The target was a bacterial reverse transcriptase.

Target sequence: MLTSLHHLIDCEWMLEAYRLTRKDGAPGIDGMMATDYEANLEANLGDLLARIKSGRYIAPPVRRHYIPKADGTERPLGIPTLEDKVAQRAILLLLEPIYETDCGFHGS

Starting binder sequence: QDELTEAQQLAMNLLLKFALDHMPKNFPEFYKEVKPLIEKSEKTDDADEALKIYKQLIEVALKYQ

Computed backbone of the complex, before any changes:
Amino acid sequence: MLTSLHHLIDCEWMLEAYRLTRKDGAPGIDGMMATDYEANLEANLGDLLARIKSGRYIAPPVRRHYIPKADGTERPLGIPTLEDKVAQRAILLLLEPIYETDCGFHGS
Amino acid sequence: QDELTEAQQLAMNLLLKFALDHMPKNFPEFYKEVKPLIEKSEKTDDADEALKIYKQLIEVALKYQ
């Protein structure tokens, strides 16, 4: 019996997760911009996938800073890295196809 | 030292364990609880809101282990 989703996470899955990840946000603590990541996209996603599958992936710290608001107060920001945003979306995509298969006949 | 970073790292570690080790109990209900939290996380940079979201993700992951 299948008891793990491990076999469903592959390079194509990571590419789709990347496609669905927002790219217009501020960079996280590693300073990685989407344009920089895309310069070696498949290699970067392949390395991320390997870290996830081997259990070596550890989310890097969020980047914290404060920005002023129009009313004079400050808004605290915590910005994850691009790779962590991709990893979060990859988890969601892995879950979504299993759910969609169960409901596909009626159209959700 | 950062409570937000600790919550983020724990939430991600727990969620990725479902992908590596075994599916969560009651998978459709797990998805229904996780999806809005991840989507909300993607839409916000606010540190206080993000902390609440990561804490909720931790609670959901532990509930379905």

All structures and binding outcomes described here were predicted by computation, and none was measured in an assay.

The first variant changed the binder's Glu42 to Arg and Asp45 to Leu. Glu42, in the second helix, formed a salt bridge with the target's Arg89, while Asp45, in a loop, lay against the target's Leu77. The pair was predicted to impair binding. Leu45 kept that packing and a backbone hydrogen bond to the target's Gly78, but Arg42 put a positive charge beside Arg89, making repulsion the likelier cause.

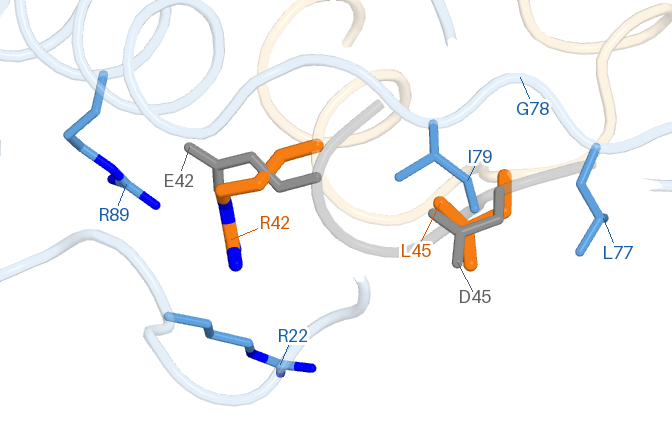
Glu42 to Arg and Asp45 to Leu near the target's Arg89, Leu77 and Gly78, with old side chains gray, new ones orange and target residues blue. Throughout, dashed lines are the polar contacts of just the one model drawn; some don't hold up in repeat predictions, and the text doesn't count them.

In the binder's first helix, Leu16 to Phe was combined with Leu20 to Met. Leu16 had touched the target's Tyr57 and Ile91, and Leu20 its His6 and Lys53. Predicted binding stayed about the same. Phe16 additionally reached the target's Ile52, Ala87 and Leu94, and Met20 shifted to its Ile9, so this surface seemed to accept different hydrophobic shapes.

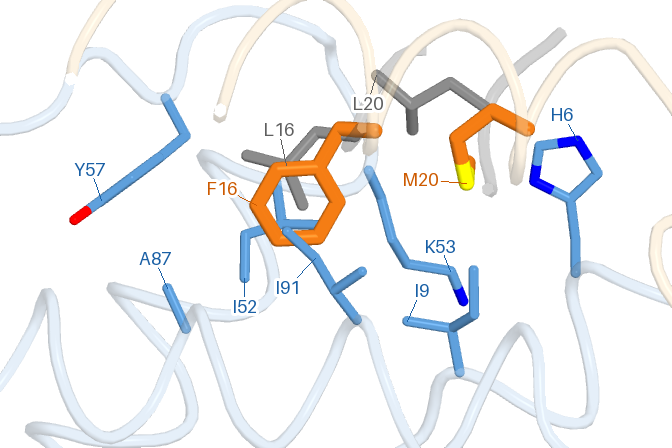
Leu16 to Phe and Leu20 to Met, with the target's Ile9, Ile52, Tyr57 and Ile91.

The binder's Leu15, which rested on the target's Ile91, was changed to Asp. This was predicted to impair binding severely, and no reliable bound arrangement emerged. A carboxylate against isoleucine would give up water without gaining a polar partner, which probably explained the loss.

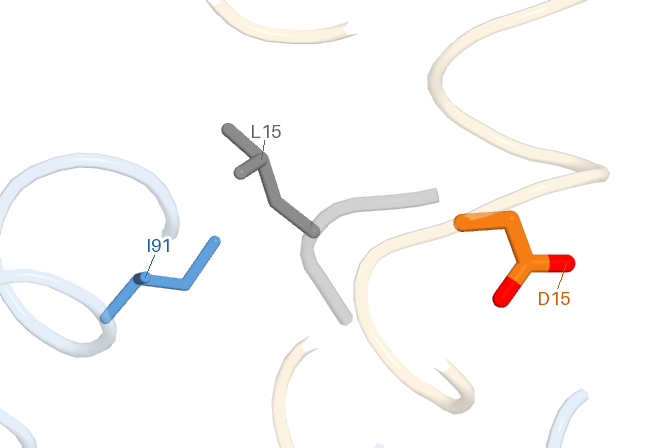
Leu15 to Asp, overlaid on the parent's pose beside the target's Ile91.

Glu42 to Trp replaced the binder's salt-bridge partner for the target's Arg89 with an aromatic ring. The change was predicted to make little difference to binding. Trp42 hydrogen-bonded to the target's Gln88 and lay across its Gln88, Arg89 and Leu92, suggesting that other contacts could stand in for the salt bridge.

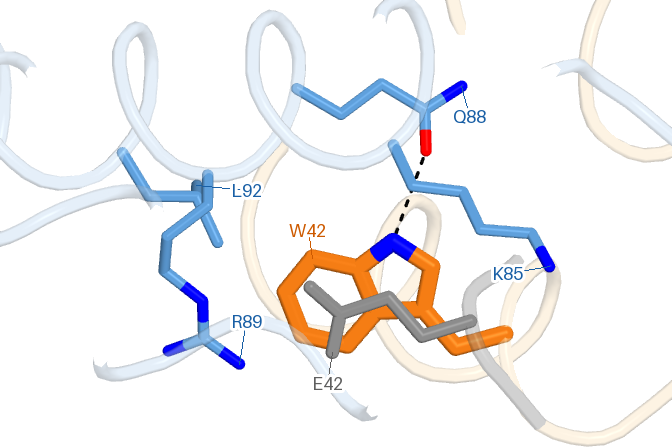
Glu42 to Trp, with the target's Gln88, Arg89 and Leu92.

Leu4 to Tyr and Leu15 to Lys altered first-helix residues that touched the target's Val62 and Ile91, respectively. Together they were predicted to impair binding greatly, leaving the binder's placement uncertain. Tyr4 could not be judged separately, but the earlier Asp15 result suggested that position 15 tolerated neither charge.

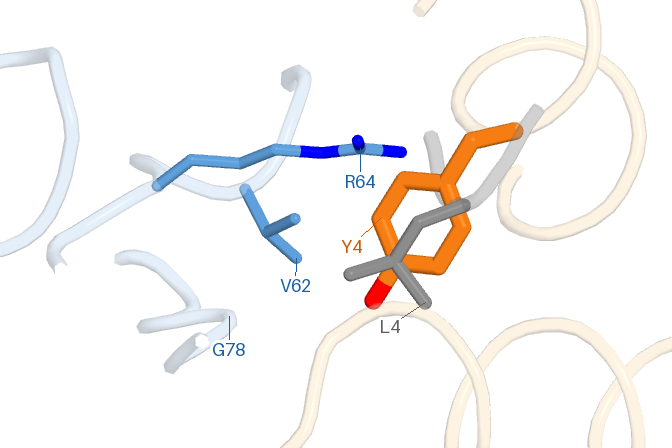
Leu4 to Tyr near the target's Val62, Arg64 and Gly78.

Another variant paired Tyr31 to Asp with Asp46 to Glu. Tyr31, in the binder's second helix, covered the target's Leu92, Leu95, Glu96 and Tyr99, whereas the loop residue Asp46 only grazed the target's Arg75, Pro76 and Leu77. The changes were predicted to impair binding sharply, and the complex could not be modelled with confidence. Trading a well-packed ring for an acid near Glu96 seemed more damaging than lengthening a peripheral side chain.

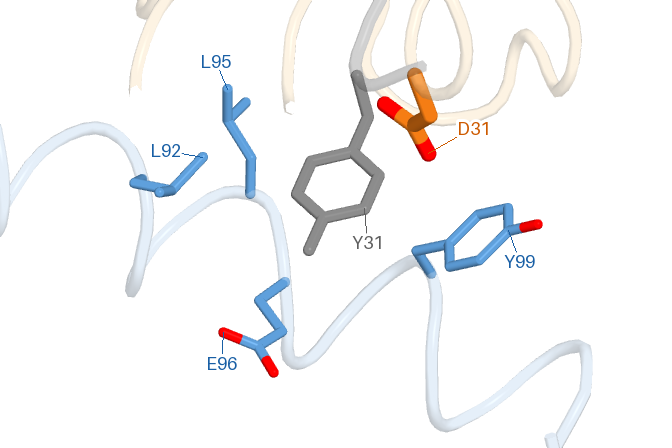
Tyr31 to Asp, superimposed on the parent's pose with the target's Leu92, Leu95, Glu96 and Tyr99.

Thr5 to Tyr enlarged a first-helix residue that sat against the target's Pro61. It was predicted to impair binding. Tyr5 still touched Pro61, but the binder's Gln9 lost its packing against the target's Ala59, perhaps because the ring nudged the helix away from that loop.

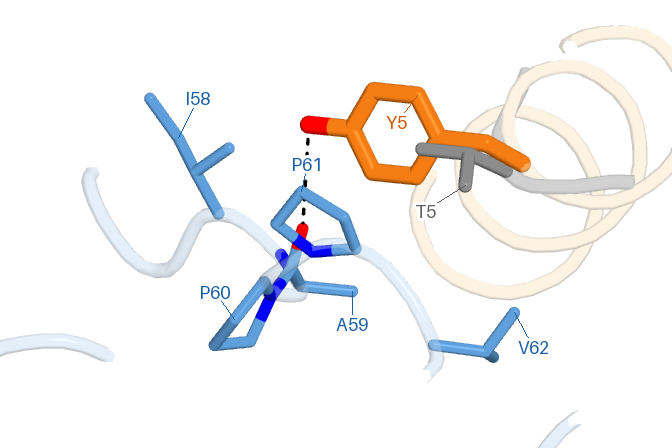
Thr5 to Tyr beside the target's loop from Ile58 to Val62.

Further along that helix, Ala19 was changed to Tyr. The alanine had made a backbone hydrogen bond with the target's His6. Binding was predicted to remain essentially unchanged. Tyr19 met the target's Trp13, Ile52, Lys53 and Leu94, so there was apparently room for a ring, though filling it brought no clear benefit.

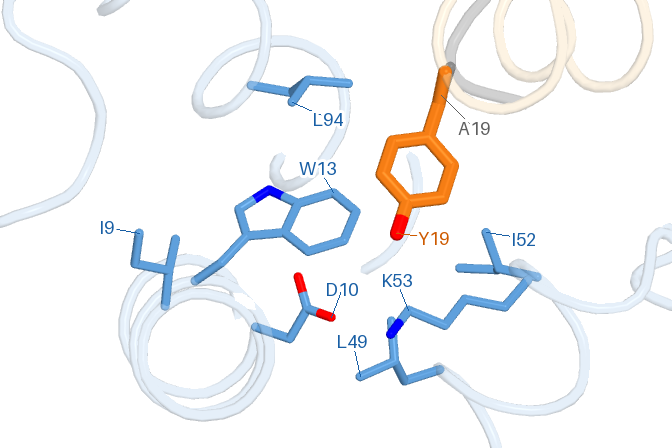
Ala19 to Tyr among the target's Trp13, Ile52, Lys53 and Leu94.

Gln9 to Met came together with Phe30 to Glu. The binder's Gln9 packed against the target's Ile58 and Ala59 and hydrogen-bonded to the Ala59 backbone, while its Phe30 touched the target's Leu95. This combination was predicted to impair binding badly, and no trustworthy complex resulted. Either change could have been responsible, since Met lacked the hydrogen-bonding amide and Glu brought charge to a hydrophobic contact.

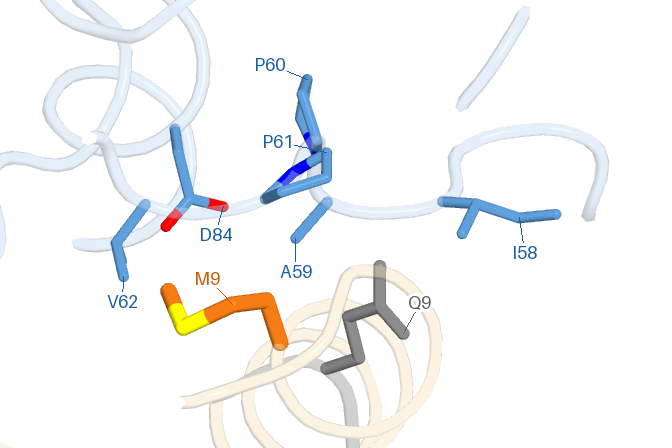
Gln9 to Met, placed on the parent's pose near the target's Ile58 and Ala59.

In the second helix, Pro28 to Ile accompanied Glu42 to Gln. The old residues had contacted the target's Tyr99 and Arg89, respectively. No appreciable change in binding was predicted. Ile28 stayed against Tyr99, and Gln42 hydrogen-bonded to Arg89 and to the backbone of the target's Lys85, again suggesting that position 42 did not need a negative charge.

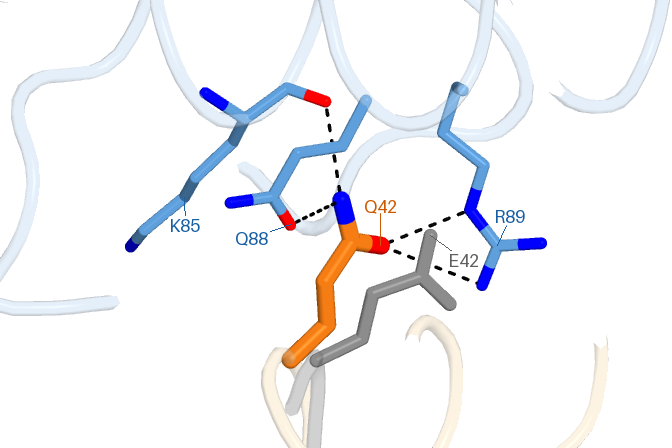
Glu42 to Gln, with the target's Lys85, Gln88 and Arg89.

Gln9 to Phe, made alone, revisited the binder residue that engaged the target's Ile58 and Ala59. This change was predicted to impair binding. Phe9 kept the Ile58 contact but lost both the packing and the hydrogen bond with Ala59, pointing to a need for glutamine's amide.

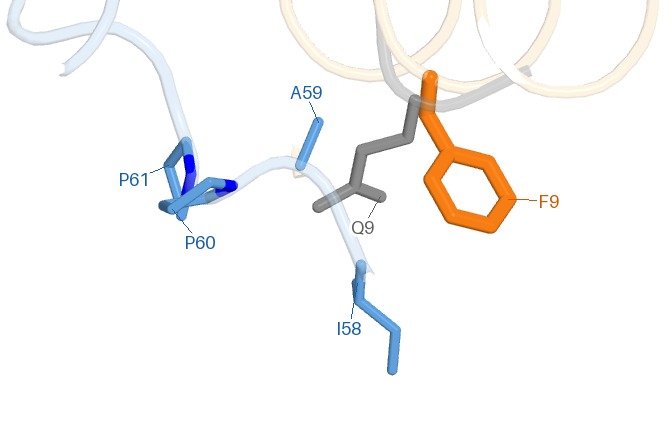
Gln9 to Phe against the target's Ile58, Ala59, Pro60 and Pro61.

Ser41, in the binder's second helix, hydrogen-bonded to the target's Gln88 and was changed to Met. The change was predicted to improve binding greatly, and this variant became the parent sequence. Met41 only brushed Gln88. Elsewhere, the binder's Phe18, Ala19 and Leu20 gained contacts with the target's Leu95, Leu94 and Ile52, respectively, while its Met23, Phe27 and Pro28 lost contacts. The same gains had appeared with Trp42 without benefit, so the contacts did not explain the result. Methionine, which favors helices more than serine does, may have steadied the binder's fold.

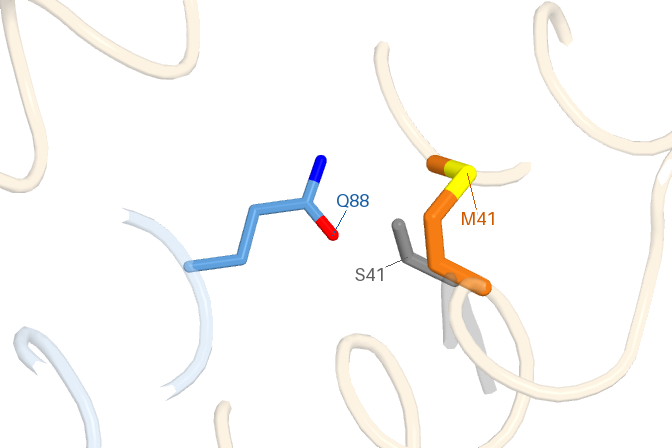
Ser41 to Met beside the target's Gln88.

With Met41 in place, Phe30 to Tyr was combined with Lys43 to His. Phe30 had rested on the target's Leu95, and Lys43 had no consistent partner. The variant was predicted to impair binding substantially. Tyr30 scarcely reached Leu95, His43 grazed the target's Arg22, and the binder's Met12, Phe18 and Ala19 lost hydrophobic contacts, although its Phe27 gained some. The added hydroxyl may have disturbed the packing, but His43 could not be excluded.

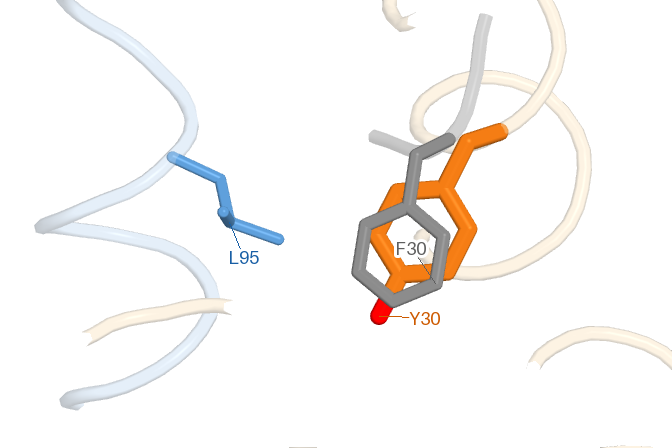
Phe30 to Tyr next to the target's Leu95.

Gln1 to Thr and Tyr31 to Glu were tried together. The binder's terminal Gln1 made no lasting contact, while its Tyr31 now lay across the target's Leu92, Leu95, Glu96 and Pro97. These changes were predicted to impair binding. Thr1 gained a hydrogen bond from its backbone to the target's Arg64, but Glu31 lost the ring's packing and sat near the like-charged Glu96. As with Asp31, the acid was the probable cause.

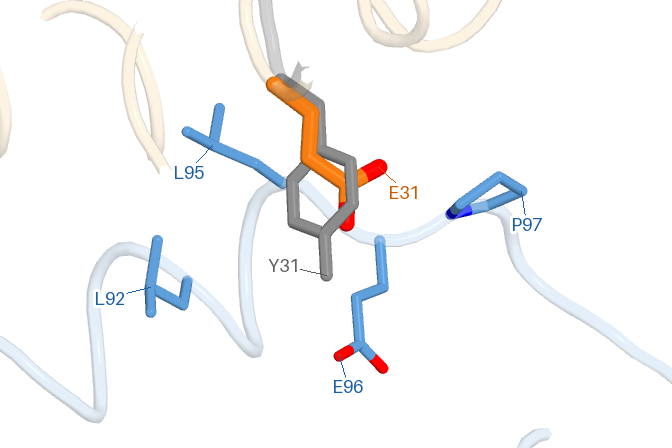
Tyr31 to Glu, with the target's Leu92, Leu95, Glu96 and Pro97.

Phe18 to Met and Leu20 to Phe both fell in the binder's first helix. Phe18 had touched the target's Leu95, and Leu20 its Ile52 and Leu94. The pair was predicted to improve binding, and both changes joined Met41 in the parent sequence. Met18 made only slight contact with Leu95, whereas Phe20 kept the leucine's partners and extended to the target's Asp10 and Leu49. The binder's Ala19 also reached the target's Ile91. Fuller packing by the ring was a plausible reason, although neither change was tested alone.

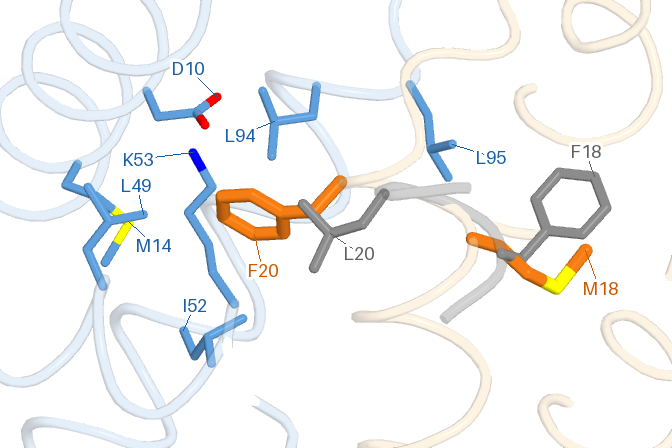
Phe18 to Met and Leu20 to Phe, with the target's Asp10, Leu49, Ile52, Leu94 and Leu95.

Gln9 to Glu was then paired with Glu42 to Arg, at the binder residues that hydrogen-bonded to the target's Ala59 and formed a salt bridge with its Arg89. This variant was predicted to impair binding markedly. Glu9 touched the target's Ile58 but lost Ala59, presumably because a carboxylate could not donate the hydrogen bond. Arg42 again faced a like charge, and a new salt bridge from the binder's Glu39 to Arg89 apparently did not compensate.

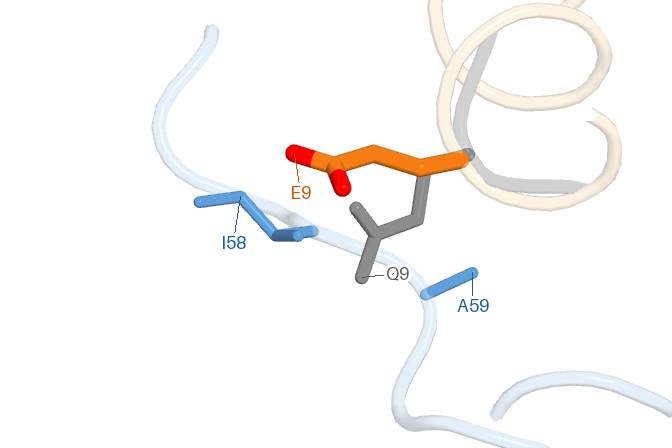
Gln9 to Glu beside the target's Ile58 and Ala59.

Phe27 to Pro changed a residue near the start of the binder's second helix that had no persistent target contact in the parent sequence. It was predicted to leave binding much as it was. Pro27 also stayed clear of the target, and proline is often tolerated in a helix's first turn.

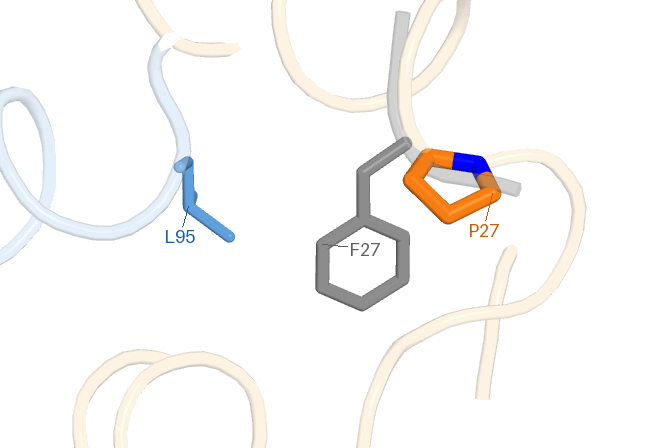
Phe27 to Pro, shown with the target's Leu95.

Gln8 to Arg was made alongside Ala50 to His. The binder's Gln8 touched the target's Ala59 and hydrogen-bonded to its Asp84 and Pro60 backbone, while Ala50, in the third helix, had no regular partner. Predicted binding hardly moved, and the parent sequence was retained. Arg8 formed a salt bridge with Asp84, hydrogen-bonded to the target's Gln88 and packed against its Val62 and Pro80, while His50 skimmed its Gly78. Lost interactions, including the binder's Tyr54 with Gln88 and Asp45 with the target's Arg75, may have offset these gains.

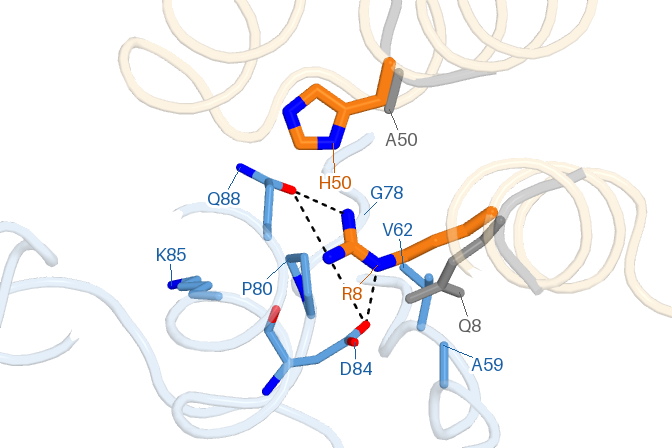
Gln8 to Arg and Ala50 to His, with the target's Val62, Gly78, Pro80, Asp84 and Gln88.

The best design overall carried Phe18 to Met, Leu20 to Phe and Ser41 to Met. It was predicted to bind far better than the starting design, with a confidently modelled interface.

Final binder sequence: QDELTEAQQLAMNLLLKMAFDHMPKNFPEFYKEVKPLIEKMEKTDDADEALKIYKQLIEVALKYQ

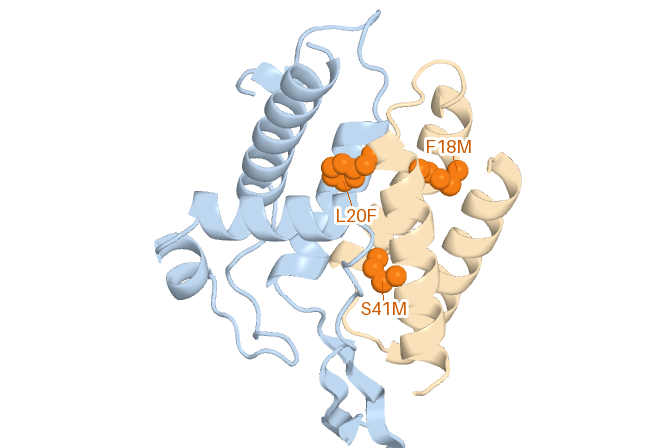
The final complex, with the target pale blue, the binder pale orange and the side chains that differ from the start as orange spheres.

The predictions favored hydrophobic coverage of the target's Ile91, Leu92, Leu94 and Leu95, supplied by the binder's Met12, Leu15, Leu16, Ala19, Phe30, Tyr31 and Ile38. They also favored Phe20, in company with Met18, reaching toward the target's Leu49 and Ile52. Met41 gave the largest predicted gain despite little direct contact.

Around this core, the models favored the binder's Gln9 bonded to the target's Ala59 backbone, a small residue at position 5, and a polar partner at position 8 for the target's Asp84. The binder's Asp45 and Ala47 kept backbone hydrogen bonds to the target's Gly78 and Pro76. Acids at binder positions 2, 42, 45 and 46 paired with target arginines, though position 42 also accepted Trp or Gln.

The predictions argued against charge at binder position 15, bulk at 5 and replacing Gln9. On evidence from paired changes only, they also disfavored acids at 31, Glu or Tyr at 30 and Arg at 42. Extra contacts alone often left predicted binding unchanged.